# Side-chain substitutions in a minibinder against MutT

A tryptophan near the C terminus of the target offered its broad indole ring to both helices of a 69-residue minibinder. The target was the 8-oxo-dGTP pyrophosphatase MutT, a NUDIX family enzyme from Actinomycetes.

Target sequence: MIIDHEVAFIVLIDGAGRVLMQHRGPDKRVEPGRLSTPSGLVEPGEDALTAAHRERLEETGLTADLELARVLEQIGADGTVVRLHVFAGSTDARQDDVVCGEGLAMEFLTRQELATRDLASNVWALLGQE

Starting binder sequence: QDLAGLDAGDIAGRVLSAAPKAYYARENGLEVADLTPADMRGINRLLRPVLWDFVDEWDRRTGRPHARR

Modelled complex:
């Protein structure tokens, strides 16, 4: 199987159980305005864990140990094959520590705050299996 | 980076949206092409448990207590 793209998702969870969520900008081609976790492309020749640390730093300004939690492959209707890596980490960072790299605000959100928000389909990756 | 007008979230979203849409459509006797904005709310309700179950599993494995879910 030839992988067309590899993506790293980064799920940061703080001591209060908040999840760092990225607000997808209004100009995004897919699901603008919805909440997702920070993400980035794995570059050719780059290890997925390395990409996850790079994207975490670029997108959030935070440091955190990361652990691979899920891997899955999805095939689009046009035959495009995407391998998705979900990394997770615990953080002691606070909202004031976040330095957004791209897009709109990134926010540590509680389960209650998320209960009424629209999530991006990217969250489906957290399930992990087909 | 956004060279083709698509970022990582766009690329992932294009392939990740199909399964929950197909699941929702099948469970409700609909075709994916006929889904409406109201159906998107139903699909979004499928996403929230996935996130919450992931966080719960993480907390159990790491032993970190935290606030109500």
């Amino acid at each position: 199987m030839i992988i067309d793209h590899e993506v790293a998702f980064i799920v940061l969870i703080d001591g209060a159980g908040r999840v760092l969520m990225q607000h997808r900008g209004p100009d995004k081609r897919v699901e603008p305005g919805r909440l997702s976790t920070p993400s980035g492309l794995v570059e050719p020749g780059e290890d997925a864990l390395t990409a996850a640390h790079r994207e975490r730093l670029e997108e959030t300004g935070l440091t955190a140990d990361l652990e691979l939690a899920r891997v899955l492959e999805q095939i689009g209707a046009d035959g495009t094959v995407v391998r998705l890596h979900v990394f997770a980490g615990s953080t002691d960072a606070r909202q004031d520590d976040v330095v957004c790299g791209e897009g709109l605000a990134m926010e540590f959100l509680t389960r209650q705050e998320l209960a009424t928000r629209d999530l991006a389909s990217n969250v489906w990756a957290l399930l992990g299996q087909e | 980076q956004d060279l083709a007008g698509l970022d990582a979230g766009d690329i992932a979203g294009r392939v990740l949206s199909a399964a929950p849409k197909a699941y929702y459509a099948r469970e409700n006797g609909l075709e994916v092409a006929d889904l409406t904005p109201a159906d998107m709310r139903g699909i979004n309700r499928l996403l929230r448990p996935v996130l919450w179950d992931f966080v719960d599993e993480w907390d159990r494995r790491t032993g970190r207590p935290h606030a109500r879910r």

That tryptophan was Trp124. The binder's first helix also lay against target Val7, Phe9 and Asn122, while its second ran past target Leu119 toward Ile13. All structures and outcomes here were computed, and none was checked by experiment. Each variant was compared with the parent sequence, meaning the best design up to that point.

## 1. V15N

The substitution V15N, in the first helix, was disfavored by the calculation. Valine had rested against target Gln74, Gly76 and Val82. Asparagine formed hydrogen bonds to the backbone of target Gln74 and Thr80, but binder Gly9 and Gly13 lost their backbone hydrogen bonds to target Asn122. That loss may have outweighed the gain, and the parent sequence was kept.

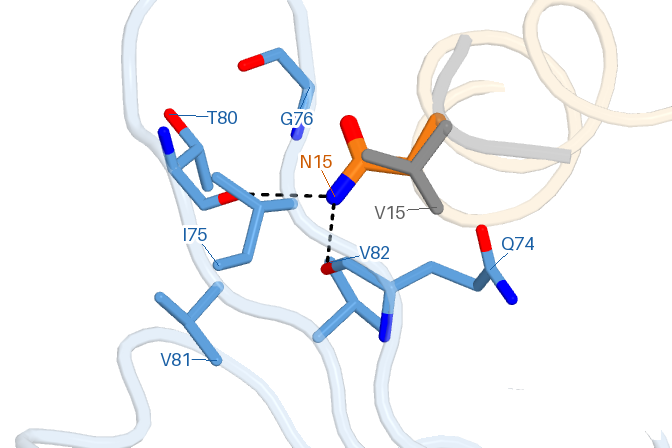
V15N beside target Gln74, Gly76, Thr80 and Val82, with the old side chain gray, the new one orange and target residues blue. Dashes in these pictures mark polar contacts in a single prediction; the text counts only contacts that most of the models share.

## 2. P20V

With P20V, farther along the first helix, predicted affinity fell sharply. The proline ring had lain against target Trp124, and the variant could not be placed reliably on the target. Since valine is also small and nonpolar, the old contact alone did not explain so large an effect.

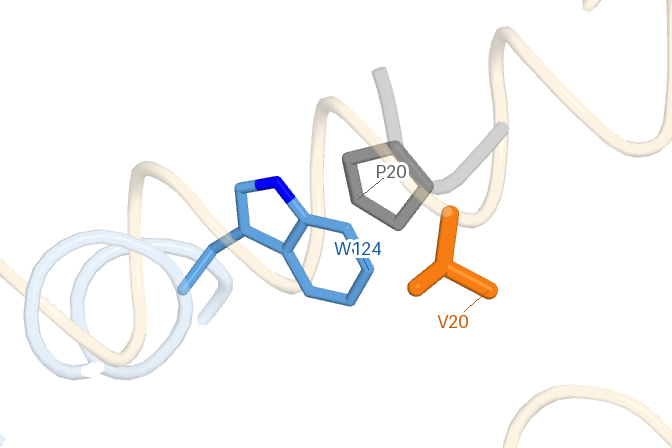
P20V beside target Trp124, with the variant superimposed on the earlier design's pose.

## 3. Q1P

Q1P, at the binder's N terminus, was predicted to be tolerated. Glutamine had made no lasting contact, and proline only grazed target Leu41. With little gained or lost, the substitution was not carried forward.

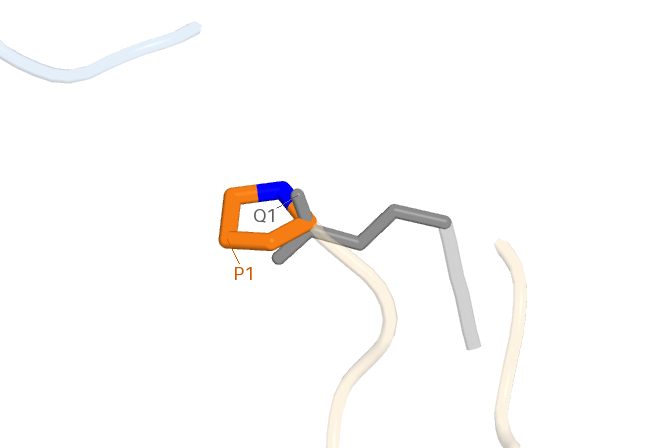
Q1P, with the old binder superimposed on the new pose and no target residue near enough to draw.

## 4. A8F

A8F, in the first helix, was predicted to destabilize the complex. Phenylalanine met the same target residues as alanine: Val7, Ser39, Gly40 and Leu41. Contacts appeared elsewhere, notably with target Asp118, but binder Leu6, Asp7 and Gly9 lost their respective interactions with target Arg29, Arg24 and Asn122. The bulky ring probably displaced its neighbors.

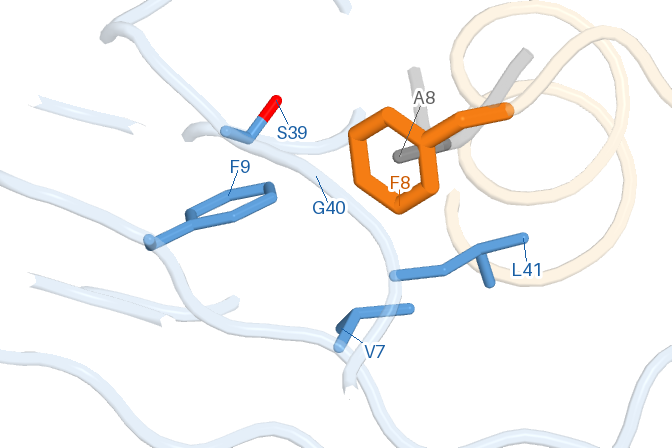
A8F among target Val7, Phe9, Ser39, Gly40 and Leu41.

## 5. V15N/P20V

When V15N/P20V were combined in the first helix, predicted affinity rose, and this variant became the parent sequence. Binder Asn15 hydrogen-bonded to the backbone of target Gln74 and Thr80, this time without loss of the bonds to target Asn122. Binder Val20 lay against target Trp124, while binder Ala19 moved from that ring to target Gln74.

Each substitution had been disfavored alone, so the benefit belonged to the pair. A small shift of the helix may have accommodated both side chains together.

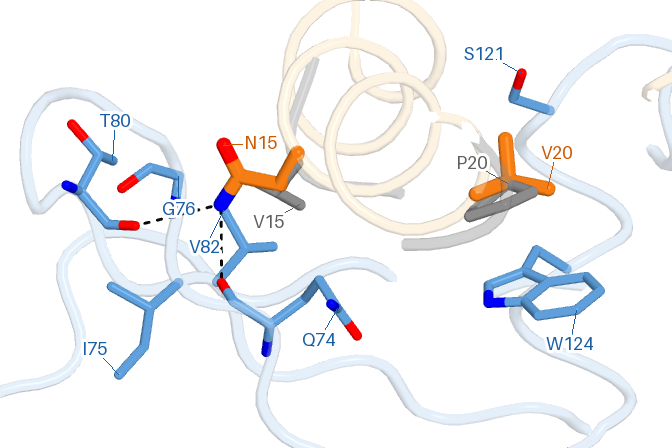
V15N/P20V with target Gln74, Gly76, Thr80, Val82 and Trp124.

## 6. Q1P

Q1P, made in the new parent sequence, was predicted to be severely damaging. The terminal glutamine still had no steady partner, yet the proline variant yielded no dependable binding mode. The contacts did not explain why a previously tolerated substitution now mattered so much.

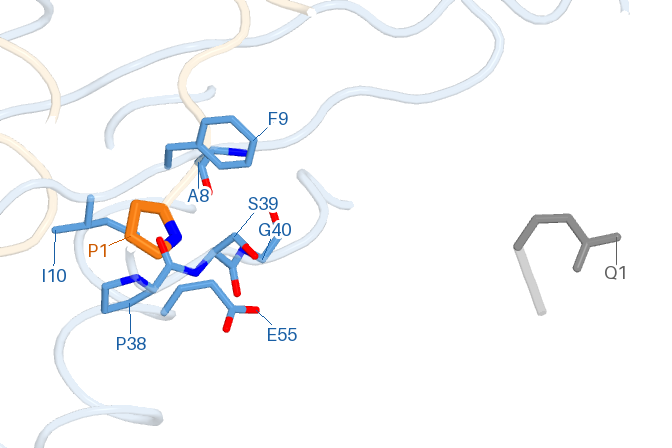
Q1P overlaid on the earlier design's pose, near target Phe9, Pro38, Ser39 and Glu55.

## 7. N44V/E57R

The second-helix pair N44V/E57R was strongly disfavored by the calculation, and its position on the target was uncertain. Binder Asn44 had touched target Asp118 and hydrogen-bonded to the backbone of Leu119, while binder Glu57 had formed a salt bridge with target Arg70. A valine side chain cannot hydrogen-bond, and arginine reverses glutamate's charge. This variant could not separate the two effects.

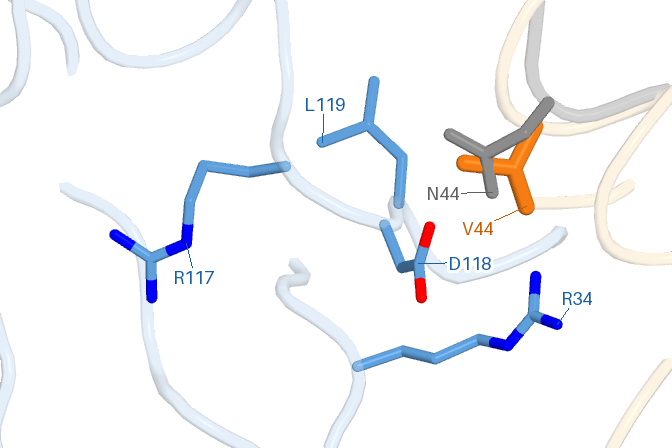
N44V overlaid on the earlier design's pose, beside target Arg34, Arg117, Asp118 and Leu119.

## 8. A4S/S17T

A4S/S17T was predicted to destabilize the complex greatly, and no convincing arrangement emerged. In the binder's opening loop, Ala4 had made a backbone hydrogen bond to target Arg29; in its first helix, Ser17 had brushed target Glu31 and Ser121. Branched threonine may have crowded the helix, or serine may have altered the loop, but neither was tested alone.

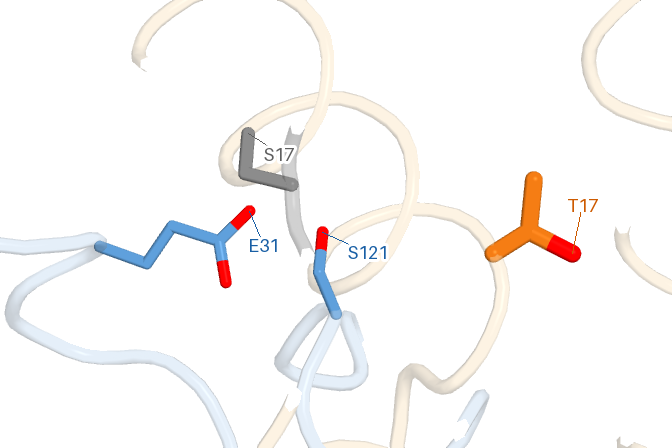
S17T near target Glu31 and Ser121, with the variant placed on the earlier design's pose.

## 9. L47Y

With L47Y, in the second helix, predicted affinity fell steeply. Leucine had nestled among target Leu119, Ser121, Val123 and Trp124. The variant had no trustworthy bound structure to inspect, but this largely nonpolar patch plausibly suited leucine better than a rigid ring tipped with a hydroxyl group.

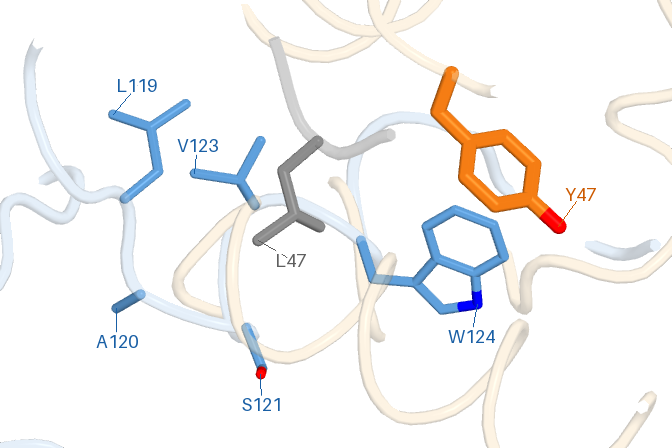
L47Y overlaid on the earlier design's pose, among target Leu119, Ser121, Val123 and Trp124.

## 10. L47A/R48T

L47A/R48T, at adjacent second-helix positions, was predicted to be highly damaging. Binder Ala47 still reached target Leu119 and Trp124, but not Ser121 or Val123. Binder Arg48 had hydrogen-bonded to the backbone of target Leu114, Ala115 and Arg117, which threonine only skimmed. Despite some new packing elsewhere, the bond from binder Gly9 to target Asn122 also disappeared. The shorter side chains probably left the site underfilled, although their separate contributions were unknown.

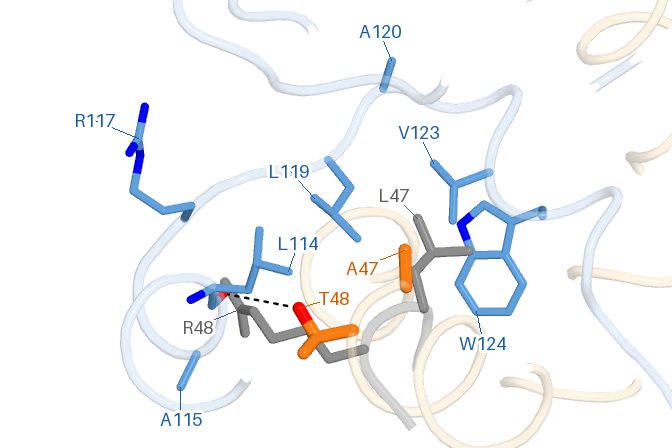
L47A/R48T with target Leu114, Ala115, Arg117, Leu119, Val123 and Trp124.

## 11. P49R

P49R, in the second helix, was predicted to be advantageous and joined V15N/P20V in the parent sequence. Neither proline nor arginine made steady contact with the target. However, binder Trp52 gained packing against target Val19 and Thr110, as did binder His66 against target Gly17. Proline lacks the amide hydrogen needed for helical hydrogen bonding, so its removal may have let the helix settle more closely.

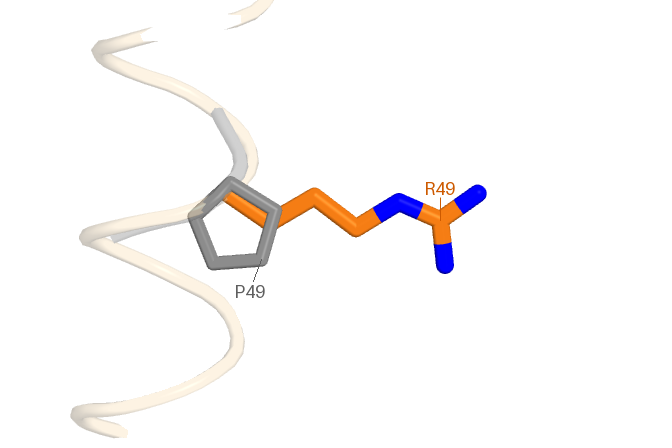
P49R, with no target residue close enough to be drawn.

## 12. R48H/H66N

R48H/H66N left predicted affinity essentially unchanged and was not retained. In the second helix, His48 kept the hydrogen bond to the backbone of target Arg117 and lay against Leu114, Ala115 and Leu119. In the binder's closing loop, Asn66 gave up histidine's contacts with target Gly15, Ala16 and Gly17. Binder Asn44 traded packing on target Asp118 for a bond to the Arg117 backbone. The lost contacts were apparently either minor or compensated.

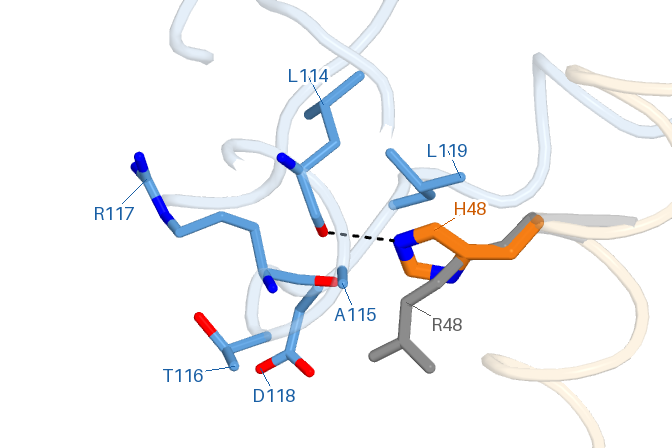
R48H beside target Leu114, Ala115, Arg117 and Leu119.

## 13. E57R

E57R, now made alone, was predicted to be tolerated, and the parent sequence stood. The salt bridge to target Arg70 gave way to a hydrogen bond with the backbone of target Leu126, while binder Val50 and Leu51 gained nonpolar contacts. This cast suspicion on N44V in variant 7, though the parent sequence had since acquired P49R.

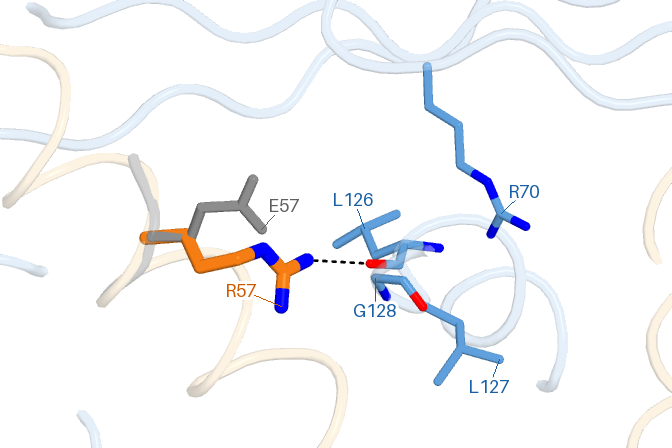
E57R with target Arg70, Leu126, Leu127 and Gly128.

## 14. L6D

L6D, in the opening loop, was neither favored nor disfavored by the calculation. Leucine had leaned against target Arg29, and aspartate formed a salt bridge with it instead. Arginine offers both an aliphatic stem and a charged tip, so the two interactions may have been of similar value. Leucine was kept.

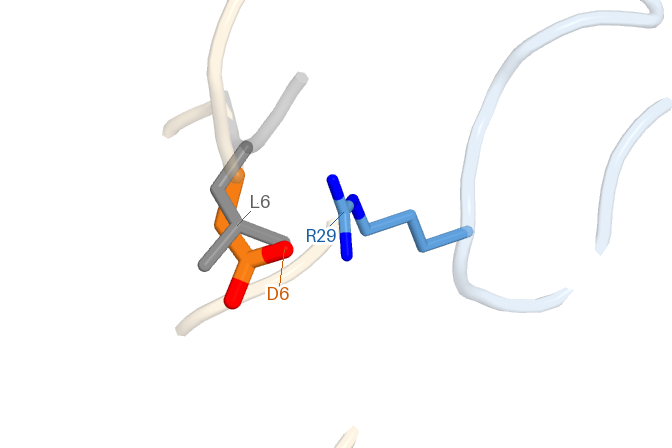
L6D beside target Arg29.

## 15. R69V

After R69V, at the binder's C terminus, predicted affinity stayed about level. Arginine had only glanced off target Arg18, and valine found no regular partner. This side chain appeared to contribute little, and the substitution was not adopted.

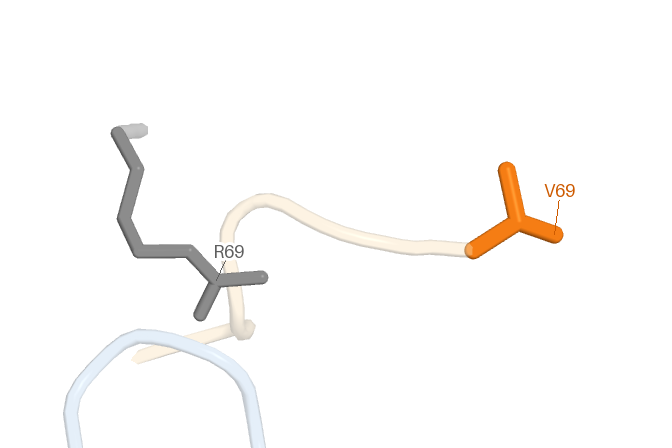
R69V, with the old binder overlaid on the new pose and no target residue within drawing range.

## 16. N44M/L47F

N44M/L47F, in the second helix, was predicted to destabilize the complex. Binder Met44 touched target Asp118 and Leu119 but lacked asparagine's hydrogen bond. Binder Phe47 gained target Ala120 and lost Val123. Among more distant losses was the bond from binder Gly9 to target Asn122. Either the missing polar group or the larger ring could have been responsible.

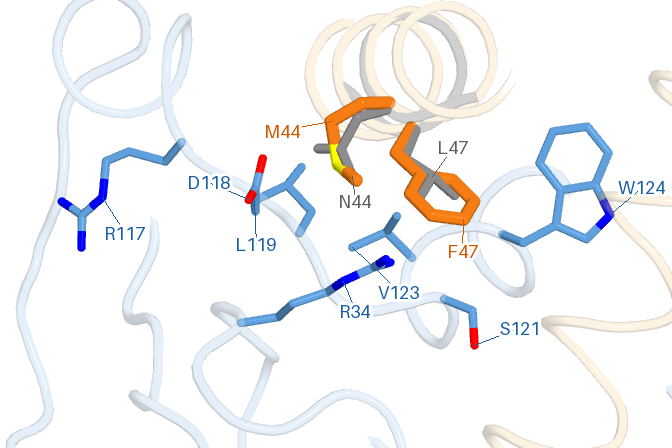
N44M/L47F with target Asp118, Leu119, Ser121, Val123 and Trp124.

## The resulting design

The best design was variant 11, carrying V15N/P20V/P49R, and the calculation favored it strongly over the starting binder.

Final binder sequence: QDLAGLDAGDIAGRNLSAAVKAYYARENGLEVADLTPADMRGINRLLRRVLWDFVDEWDRRTGRPHARR

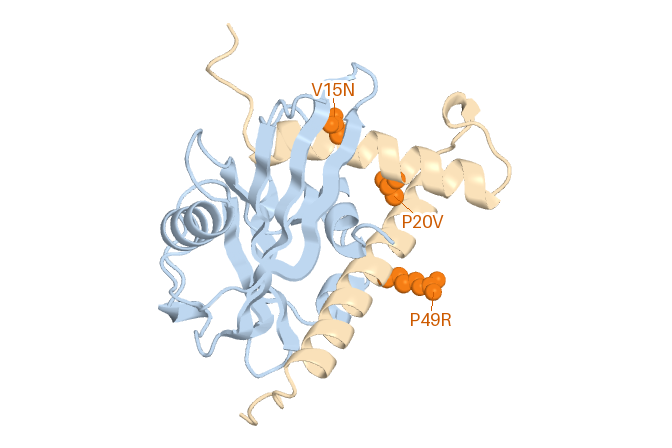
The whole final complex, with the target pale blue, the binder pale orange and the V15N/P20V/P49R side chains as orange spheres.

## What the target asked of a binder

In the binder's first helix, the predictions favored small Ala8 against target Val7 and Leu41, and polar Asn15 at the target backbone together with nonpolar Val20 on target Trp124. Binder Gly9 and Gly13 hydrogen-bonded to target Asn122, and loss of the Gly9 bond recurred in disfavored variants. Binder Asp7 and Asp10 paired with target Arg24, while binder Leu16 covered target Phe9, although these positions were never varied.

In the second helix, the predictions favored keeping hydrogen-bonding Asn44, aliphatic Leu47, and a side chain at 48 able to bond to the target backbone, as arginine and histidine did. The evidence at 44 and 48 came only from paired substitutions. Arginine was preferred to proline at 49, probably for the sake of the helix. Binder Trp52, Phe54 and Trp58, also unvaried, supplied broad aromatic packing, whereas positions 6, 57 and 69 tolerated changes of charge.

The predictions argued against phenylalanine at binder position 8, tyrosine at 47, proline at 1 once V15N/P20V was present, and either half of that pair alone. They also disfavored A4S/S17T, shortening 47 and 48 together, and both combinations that made position 44 nonpolar.